The target is the peptidase S9 prolyl oligopeptidase catalytic domain-containing protein from Arthrobacter alpinus.

Target sequence: MAVLPLPVPLFVAQGETDTLVIPAVQDKYVAARCAAGQKLMYKKYAGKDHLGVVTEGSPLLVDLIDWSKVRIAGAAAESNCSELP

Starting minibinder sequence: HNPRILYRETRIIKVGDDEYEIPGEIYVELAEDGEHVLIILRISLRNLSSGKYKSVDFGFAIQIPRSEETLEKLKEIMIRRYRQIAKEIIKRLQ

Computed backbone of the complex, before any changes:
């Protein structure tokens, strides 16, 4: 299956204790997107399961807002594809 | 690959002589494994009044098992995140 980059930068979040989407599954998705040239920021959250990572009070909310503010200010989205295994 | 749009909401605000549009879309894509879906919140910012579009598109994605129950719950969370981000964008425009 060919993987095509999305036309927008992505912020991809993964809870490290997630048993619904196992981190290894997300790692493979992110690797495929990066290999296809997708601009993305991938962050994993220790101690967070599937819903915990997106629930109010999660560090994800702060990180997503901060990453988005850079885009709103007109700067290029940060990508950590080059830093991933 | 056929994305399905689950929800749309747009905020519009006038600031001085400018009119801005902040569309939000929540949609799903089938993951390559056929067993998971990616739920995506896409947010854009557009300046409509000046003829100078400032389009800032970004996405927030979570991969989930194929399940209507989980999808609906995560959709509700994504709507709240859109509204939080849109509120921050509006604050920054003023």
């Amino acid at each position: 299956m060919a993987v095509l980059p999305l036309p927008v930068p992505l912020f991809v979040a993964q809870g490290e204790t997630d048993t619904l989407v196992i981190p290894a599954v997300q790692d493979k998705y992110v690797a495929a997107r990066c290999a296809a040239g997708q601009k993305l920021m991938y962050k994993k959250y220790a101690g967070k399961d599937h819903l915990g990572v997106v629930t109010e009070g999660s560090p994800l909310l702060v990180d997503l807002i901060d990453w988005s503010k850079v885009r709103i200010a007109g700067a290029a989205a940060e990508s950590n594809c080059s830093e991933l295994p | 690959h056929n994305p399905r749009i689950l929800y749309r909401e747009t905020r519009i605000i006038k600031v001085g002589d400018d009119e801005y549009e902040i569309p939000g879309e929540i949609y799903v894509e089938l993951a390559e494994d056929g067993e998971h879906v990616l739920i995506i919140l896409r947010i854009s910012l557009r300046n409509l009044s000046s003829g100078k579009y400032k389009s800032v598109d970004f996405g927030f994605a979570i991969q989930i098992p194929r399940s209507e129950e989980t999808l609906e719950k995560l959709k509700e969370i994504m709507i709240r995140r859109y509204r939080q981000i849109a509120k921050e964008i509006i604050k920054r425009l003023q």

All structures and outcomes described here are computed predictions, and none is an experimental measurement.

## Design 1: I62F+Q63S

With I62F+Q63S in the binder's fourth strand, predicted affinity stays about the same. Binder I62 touches target V54, and the larger phenylalanine also reaches target A13, H50 and V53. Serine at 63 keeps glutamine's contact with target V21. The wider contact brings no net gain, and the starting design remains the parent sequence.

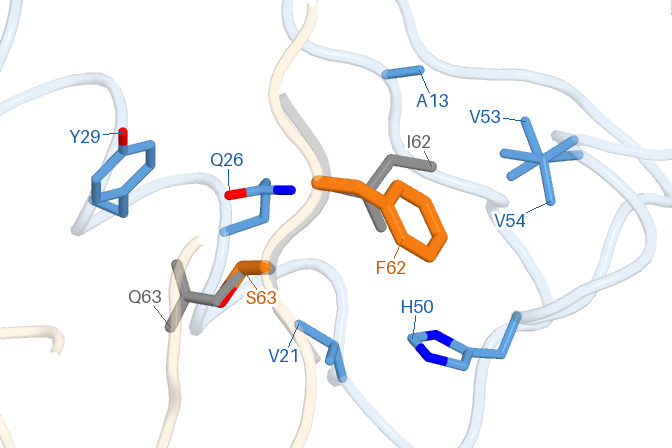
I62F+Q63S near target A13, V21, H50, V53 and V54, with old side chains in gray, new ones in orange and target residues in blue. Here and below, any dashes link polar atoms that lie close in one sampled model; the description keeps to bonds found in a majority of the models.

## Design 2: Q63F

Q63F alone makes little difference to the calculation. The ring keeps the contact with target V21 and extends to target Q26 and Y29. This surface seems to have room for a large nonpolar group, though phenylalanine earns nothing there. The parent sequence is kept.

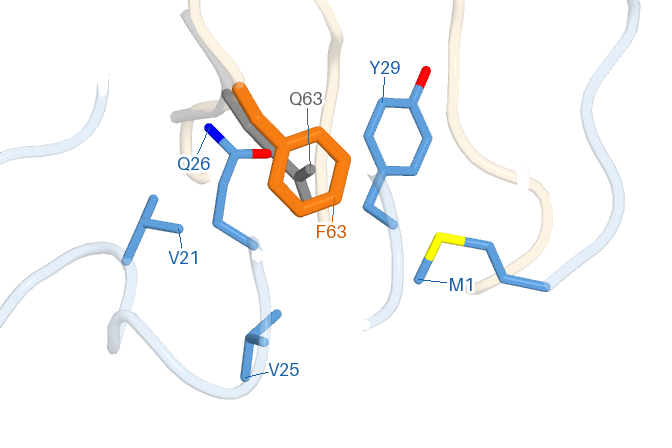
Q63F with target V21, V25, Q26 and Y29.

## Design 3: V56A+A61Y+Q63S

V56A+A61Y+Q63S is predicted to bind more weakly and is dropped. In the parent sequence, binder V56 rests against target R71, A61 hydrogen-bonds backbone to backbone with target F11, and Q63 touches target V21. The variant cannot be placed reliably, so its contacts are unknown. Q63S is tolerated in design 1, which casts more suspicion on the other two mutations.

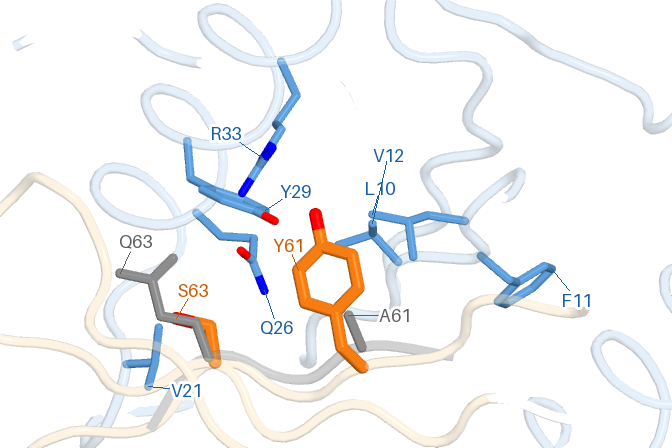
A61Y and Q63S laid onto the parent's pose, near target F11, V12, V21 and Y29.

## Design 4: E29D+E32D+E88Y

Predicted binding is essentially unchanged by E29D+E32D+E88Y, and the parent sequence stays. The shorter acids do the same jobs as before: binder D29 forms the salt bridge with target R33, and D32, in a loop, touches target V3. On the binder's helix, Y88 gives up a salt bridge to target K69 but lies against that residue and target I65. Binder I85 loses contact with target L64, so gains and losses may cancel.

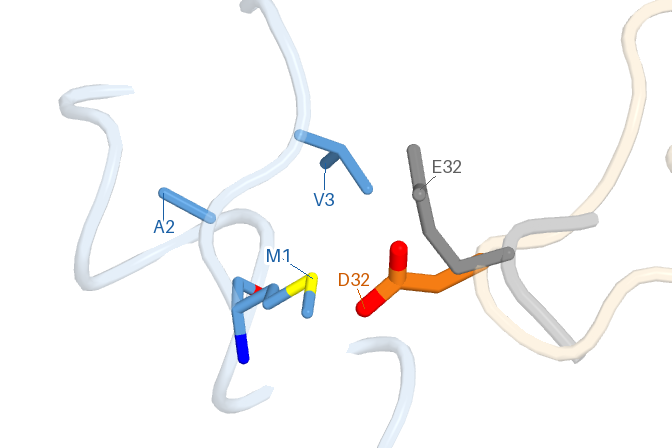
E32D beside target M1, A2 and V3.

## Design 5: A61Y

A61Y by itself is strongly disfavored by the calculation and is discarded. Binder A61 lies where the fourth strand pairs with the target's strand at F11, and with tyrosine there the model finds no dependable binding mode. A bulky, rigid ring plausibly keeps the strands from closing together. This mutation could be enough to explain design 3.

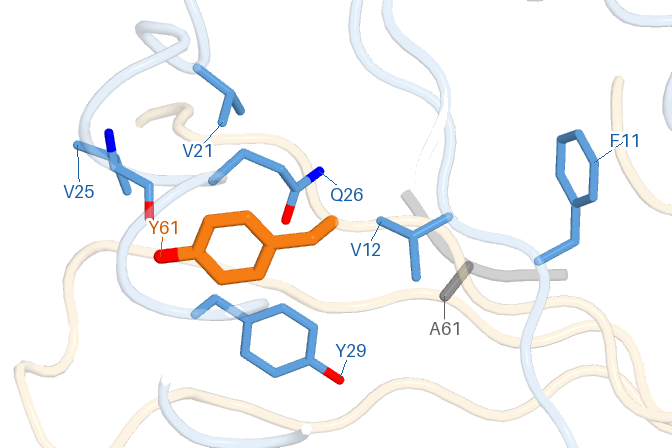
A61Y laid onto the parent's pose, near target F11, V12, V25, Q26 and Y29.

## Design 6: G59V

Predicted affinity falls with G59V, so glycine stays. Binder G59 makes backbone hydrogen bonds with target P9 and F11. Valine preserves them and adds contacts with target V8 and L10, so the contacts alone do not explain the loss. A branched side chain may be too much for the tight space between the paired strands.

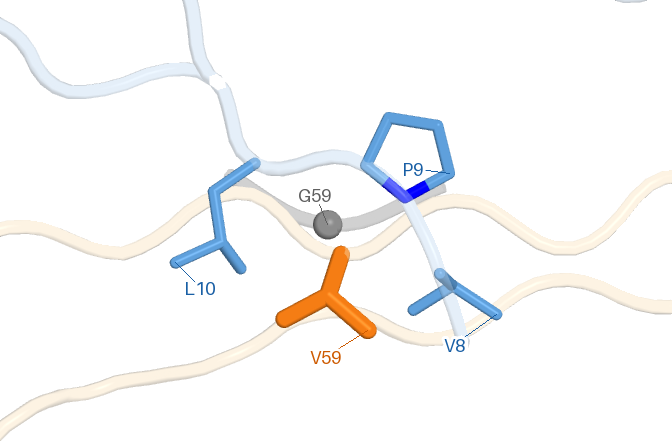
G59V against target V8, P9 and L10.

## Design 7: L38E

L38E, in the binder's third strand, leaves predicted affinity about level. Glutamate touches target Y29 as leucine does and adds a salt bridge to target R33, while binder D57 loses its hydrogen bond to the backbone of target R71. Since binder E29 already pairs with that R33, another acid may have little to offer. The mutation is not kept.

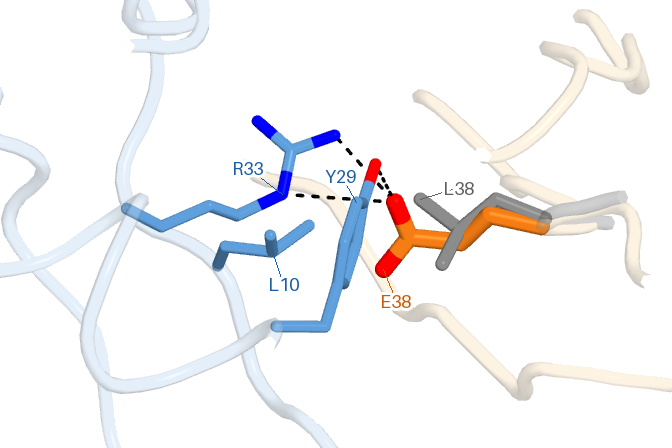
L38E with target L10, Y29 and R33.

## Design 8: L38I+R42K

The calculation has no real preference between L38I+R42K and the parent sequence, which is retained. Both third-strand mutations conserve the chemistry and the partner: binder I38 meets target Y29, and K42 meets target V8. The hydrogen bond from binder D57 to target R71 disappears again, apparently at little cost.

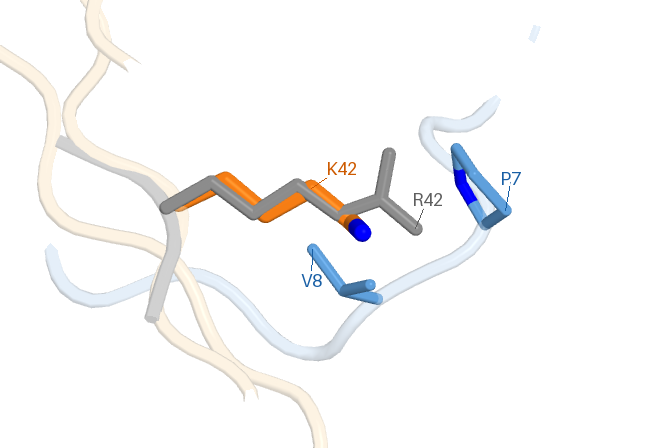
R42K beside target P7 and V8.

## Design 9: A61Q+L74F

A61Q+L74F is predicted to bind more tightly and becomes the parent sequence. Binder Q61 keeps the backbone pairing with target F11 and extends it to target A13. Its side chain runs along target L10 and V12 and hydrogen-bonds to target R33, suggesting that a slender, flexible group fits where tyrosine does not.

On the binder's helix, L74 touches only target L51, whereas F74 also covers target H50 and V54. Either mutation, or both, could account for the gain.

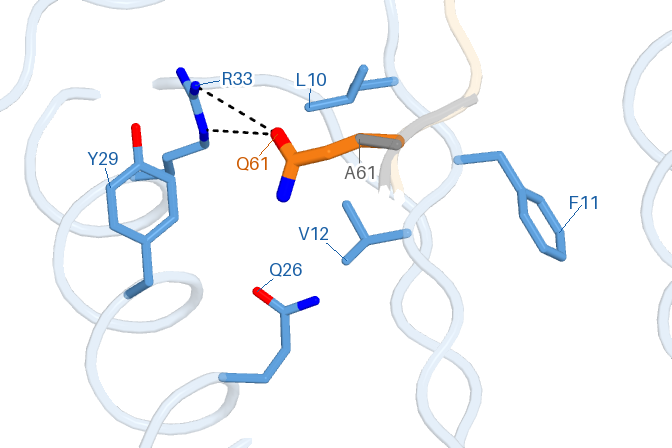
A61Q among target L10, F11, V12 and R33.

## Design 10: F60R

Predicted affinity drops sharply with F60R, which is rejected. Binder F60, in the middle of the pairing strand, sits against target F11, L60 and L64. No trustworthy pose emerges for the arginine variant. The likely reason is that a charge is costly to bury among these hydrophobic side chains, which suit an aromatic ring well.

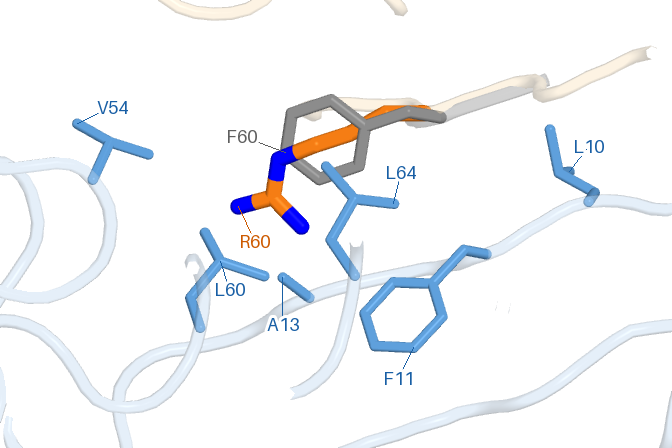
F60R laid onto the parent's pose, near target F11, A13, V54, L60 and L64.

## Design 11: E32K+V56L+F74Y

The calculation disfavors E32K+V56L+F74Y, and the parent sequence stands. Binder E32 only grazes target M1 and V3, and lysine finds no lasting partner. Leucine at 56 touches target R71 and I72 just as valine does. Binder Y74 hydrogen-bonds to target H50 and keeps target V54, but leaves target L51. Binder Q61 also loses its backbone bond to target A13. The new hydrogen bond does not appear to repay these losses, though no single mutation can be blamed.

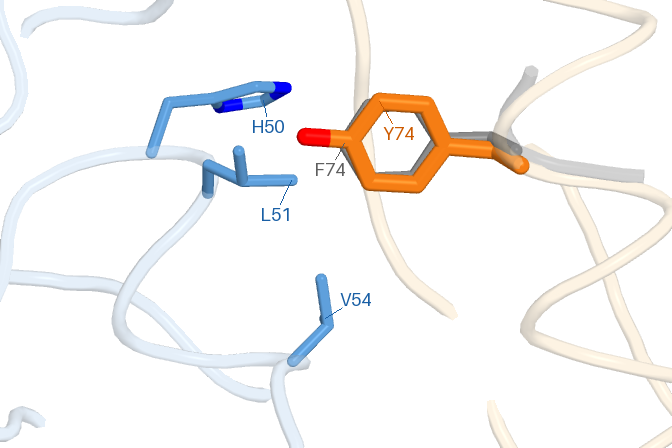
F74Y with target H50, L51 and V54.

## Design 12: Q63Y

Q63Y is predicted to bind much more weakly and is set aside. In the current parent sequence, binder Q63 touches target V21 and hydrogen-bonds to target Q26. Tyrosine lies against target V21 and V25 without that bond. Meanwhile, binder H36 comes away from those valines, and binder Q61 from target L10.

Phenylalanine is neutral here in design 2, so ring size alone is an unlikely cause. The hydroxyl, or the presence of Q61 nearby, may make the difference.

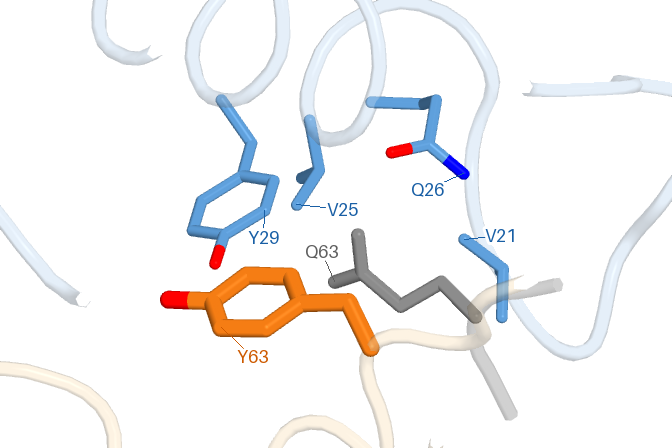
Q63Y with target V21, V25, Q26 and Y29.

## Design 13: H1M+G59W+I64S

A large fall in predicted affinity follows H1M+G59W+I64S, and none of these is kept. Binder position 1 has no stable target contact with either residue. W59 retains the backbone bond to target F11 but loses the one to target P9, and S64 gives up isoleucine's contact with target H50. The salt bridge from binder E29 to target R33 also breaks. Crowding at 59 would agree with design 6, although the smaller side chain at 64 may contribute.

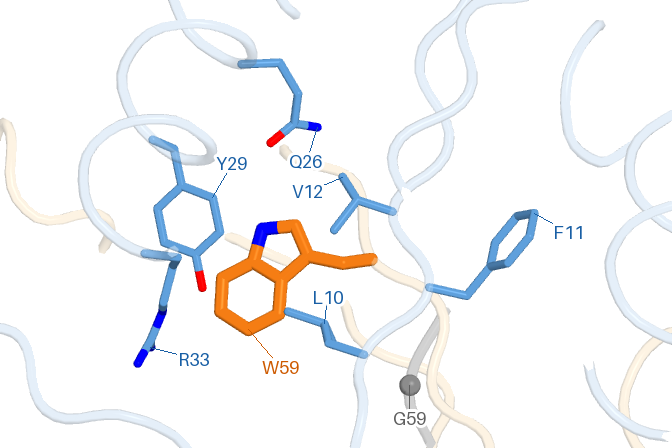
G59W near target L10, F11, V12, Y29 and R33, with the old binder laid onto the new pose.

## Design 14: D33Y+I62F+Q84R

D33Y+I62F+Q84R is heavily disfavored by the calculation, leaving the parent sequence in place. Beforehand, the binder's loop residue D33 brushes target V25, I62 touches target V54, and helix residue Q84 hydrogen-bonds to target E56. The variant's position is too uncertain to read contacts from, so the cause is unresolved. I62F is tolerated in design 1, but it might now compete for space with binder F74, which also reaches target H50 and V54.

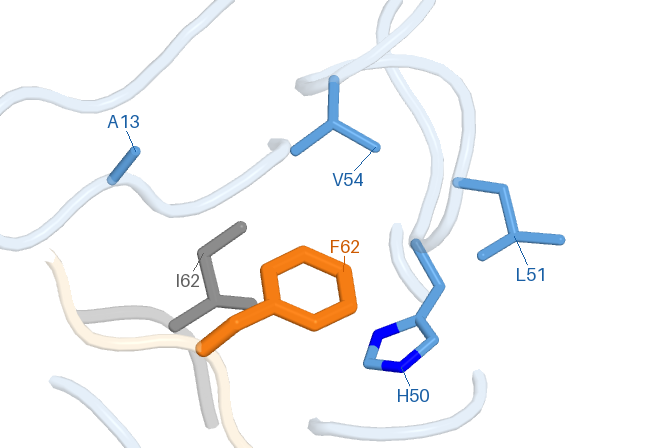
I62F near target A13, H50, L51 and V54.

## Design 15: R81Y

Predicted affinity rises sharply with R81Y, which is carried into the parent sequence. From the binder's helix, R81 hydrogen-bonds to the backbone of target V54, forms a salt bridge with target E56 and touches target L61. Tyrosine gives up the salt bridge but keeps the hydrogen bond, and settles against target V54, L60, L61 and L64.

This mutation is tested alone, so the gain belongs to it. The ring probably buries the hydrophobic patch better than a charged chain can, while the hydroxyl can still satisfy the target's backbone.

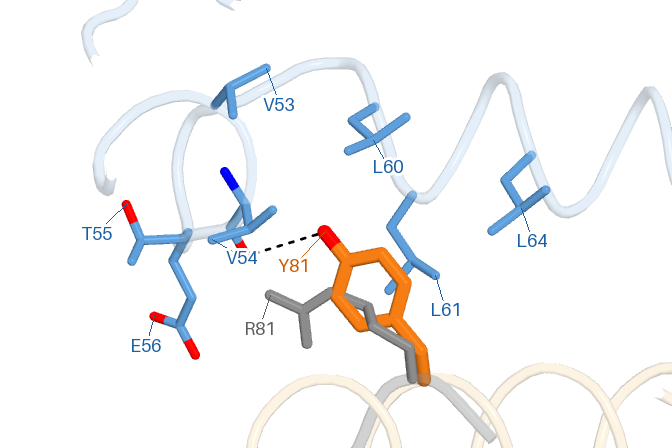
R81Y with target V54, E56, L60, L61 and L64.

## Design 16: G59A+Q63M+T70E

The calculation favors G59A+Q63M+T70E, and all three mutations join the parent sequence. Binder A59 keeps the backbone bonds to target P9 and F11, its methyl apparently small enough to fit. M63 trades glutamine's hydrogen bond to target Q26 for a broad contact with target V21, V25, Q26 and Y29, which a flexible nonpolar chain may follow well. On the helix, binder T70 hardly reaches target H50, but the longer E70 hydrogen-bonds to it. How the gain divides among them is unknown.

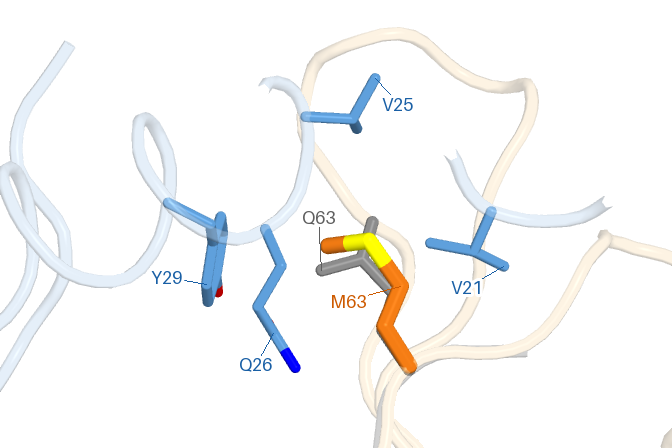
Q63M against target V21, V25, Q26 and Y29.

## Design 17: D57L+F58Q

With D57L+F58Q, the binder is predicted to bind far more weakly, and the pair is dropped. Binder F58 lies across target W67, S68, R71 and I72. Glutamine still touches target W67 and hydrogen-bonds to target S68, but loses the rest. Binder L57 exchanges aspartate's contact with target V8 for a backbone hydrogen bond to target R71. Losing the ring's coverage of this target helix is the likelier cause, though the mutations are not tested separately.

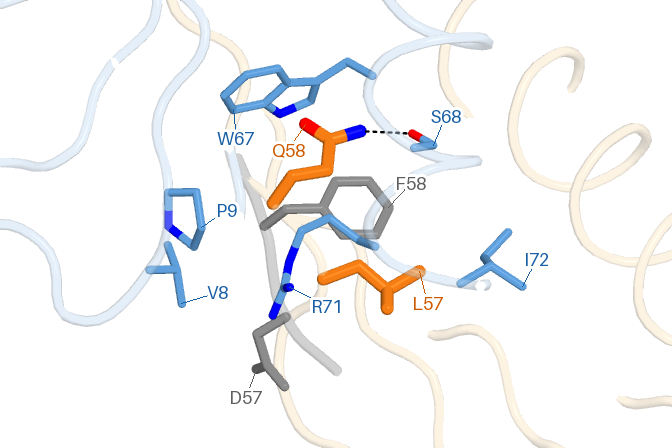
D57L+F58Q with target V8, P9, W67, S68, R71 and I72.

## What the predictions favor

The best sequence is design 16, which carries G59A+A61Q+Q63M+T70E+L74F+R81Y. It has a confidently modelled interface and is predicted to bind much more tightly than the starting design.

Final sequence: HNPRILYRETRIIKVGDDEYEIPGEIYVELAEDGEHVLIILRISLRNLSSGKYKSVDFAFQIMIPRSEEELEKFKEIMIRYYRQIAKEIIKRLQ

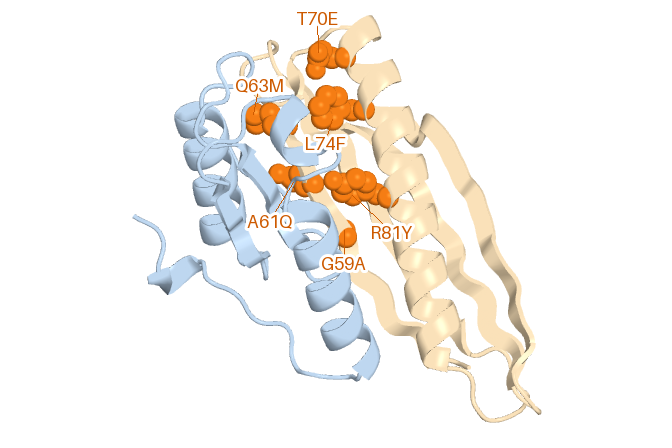
The final complex, with the target in pale blue, the binder in pale orange and side chains that differ from the start as orange spheres.

The predictions favor a binder strand that pairs with the target's backbone at P9, F11 and A13. Along it, binder position 59 suits glycine or alanine, 61 accepts a slender glutamine that reaches target R33, and 63 accepts methionine over target V21, V25 and Y29. Phenylalanines at binder 58 and 60 cover the target's helix around W67 and its hydrophobic patch of F11, L60 and L64.

On the binder's helix, the clearest preference is for tyrosine at 81, which combines nonpolar contact with a hydrogen bond to the backbone of target V54. Binder F74 and E70, both beside target H50, appear in favored combinations.

The calculation argues against branched or bulky residues at binder 59, tyrosine at 61 or 63, a charge at 60 and, less certainly, a polar replacement at 58. Conservative swaps and an extra salt bridge around the rim make little predicted difference.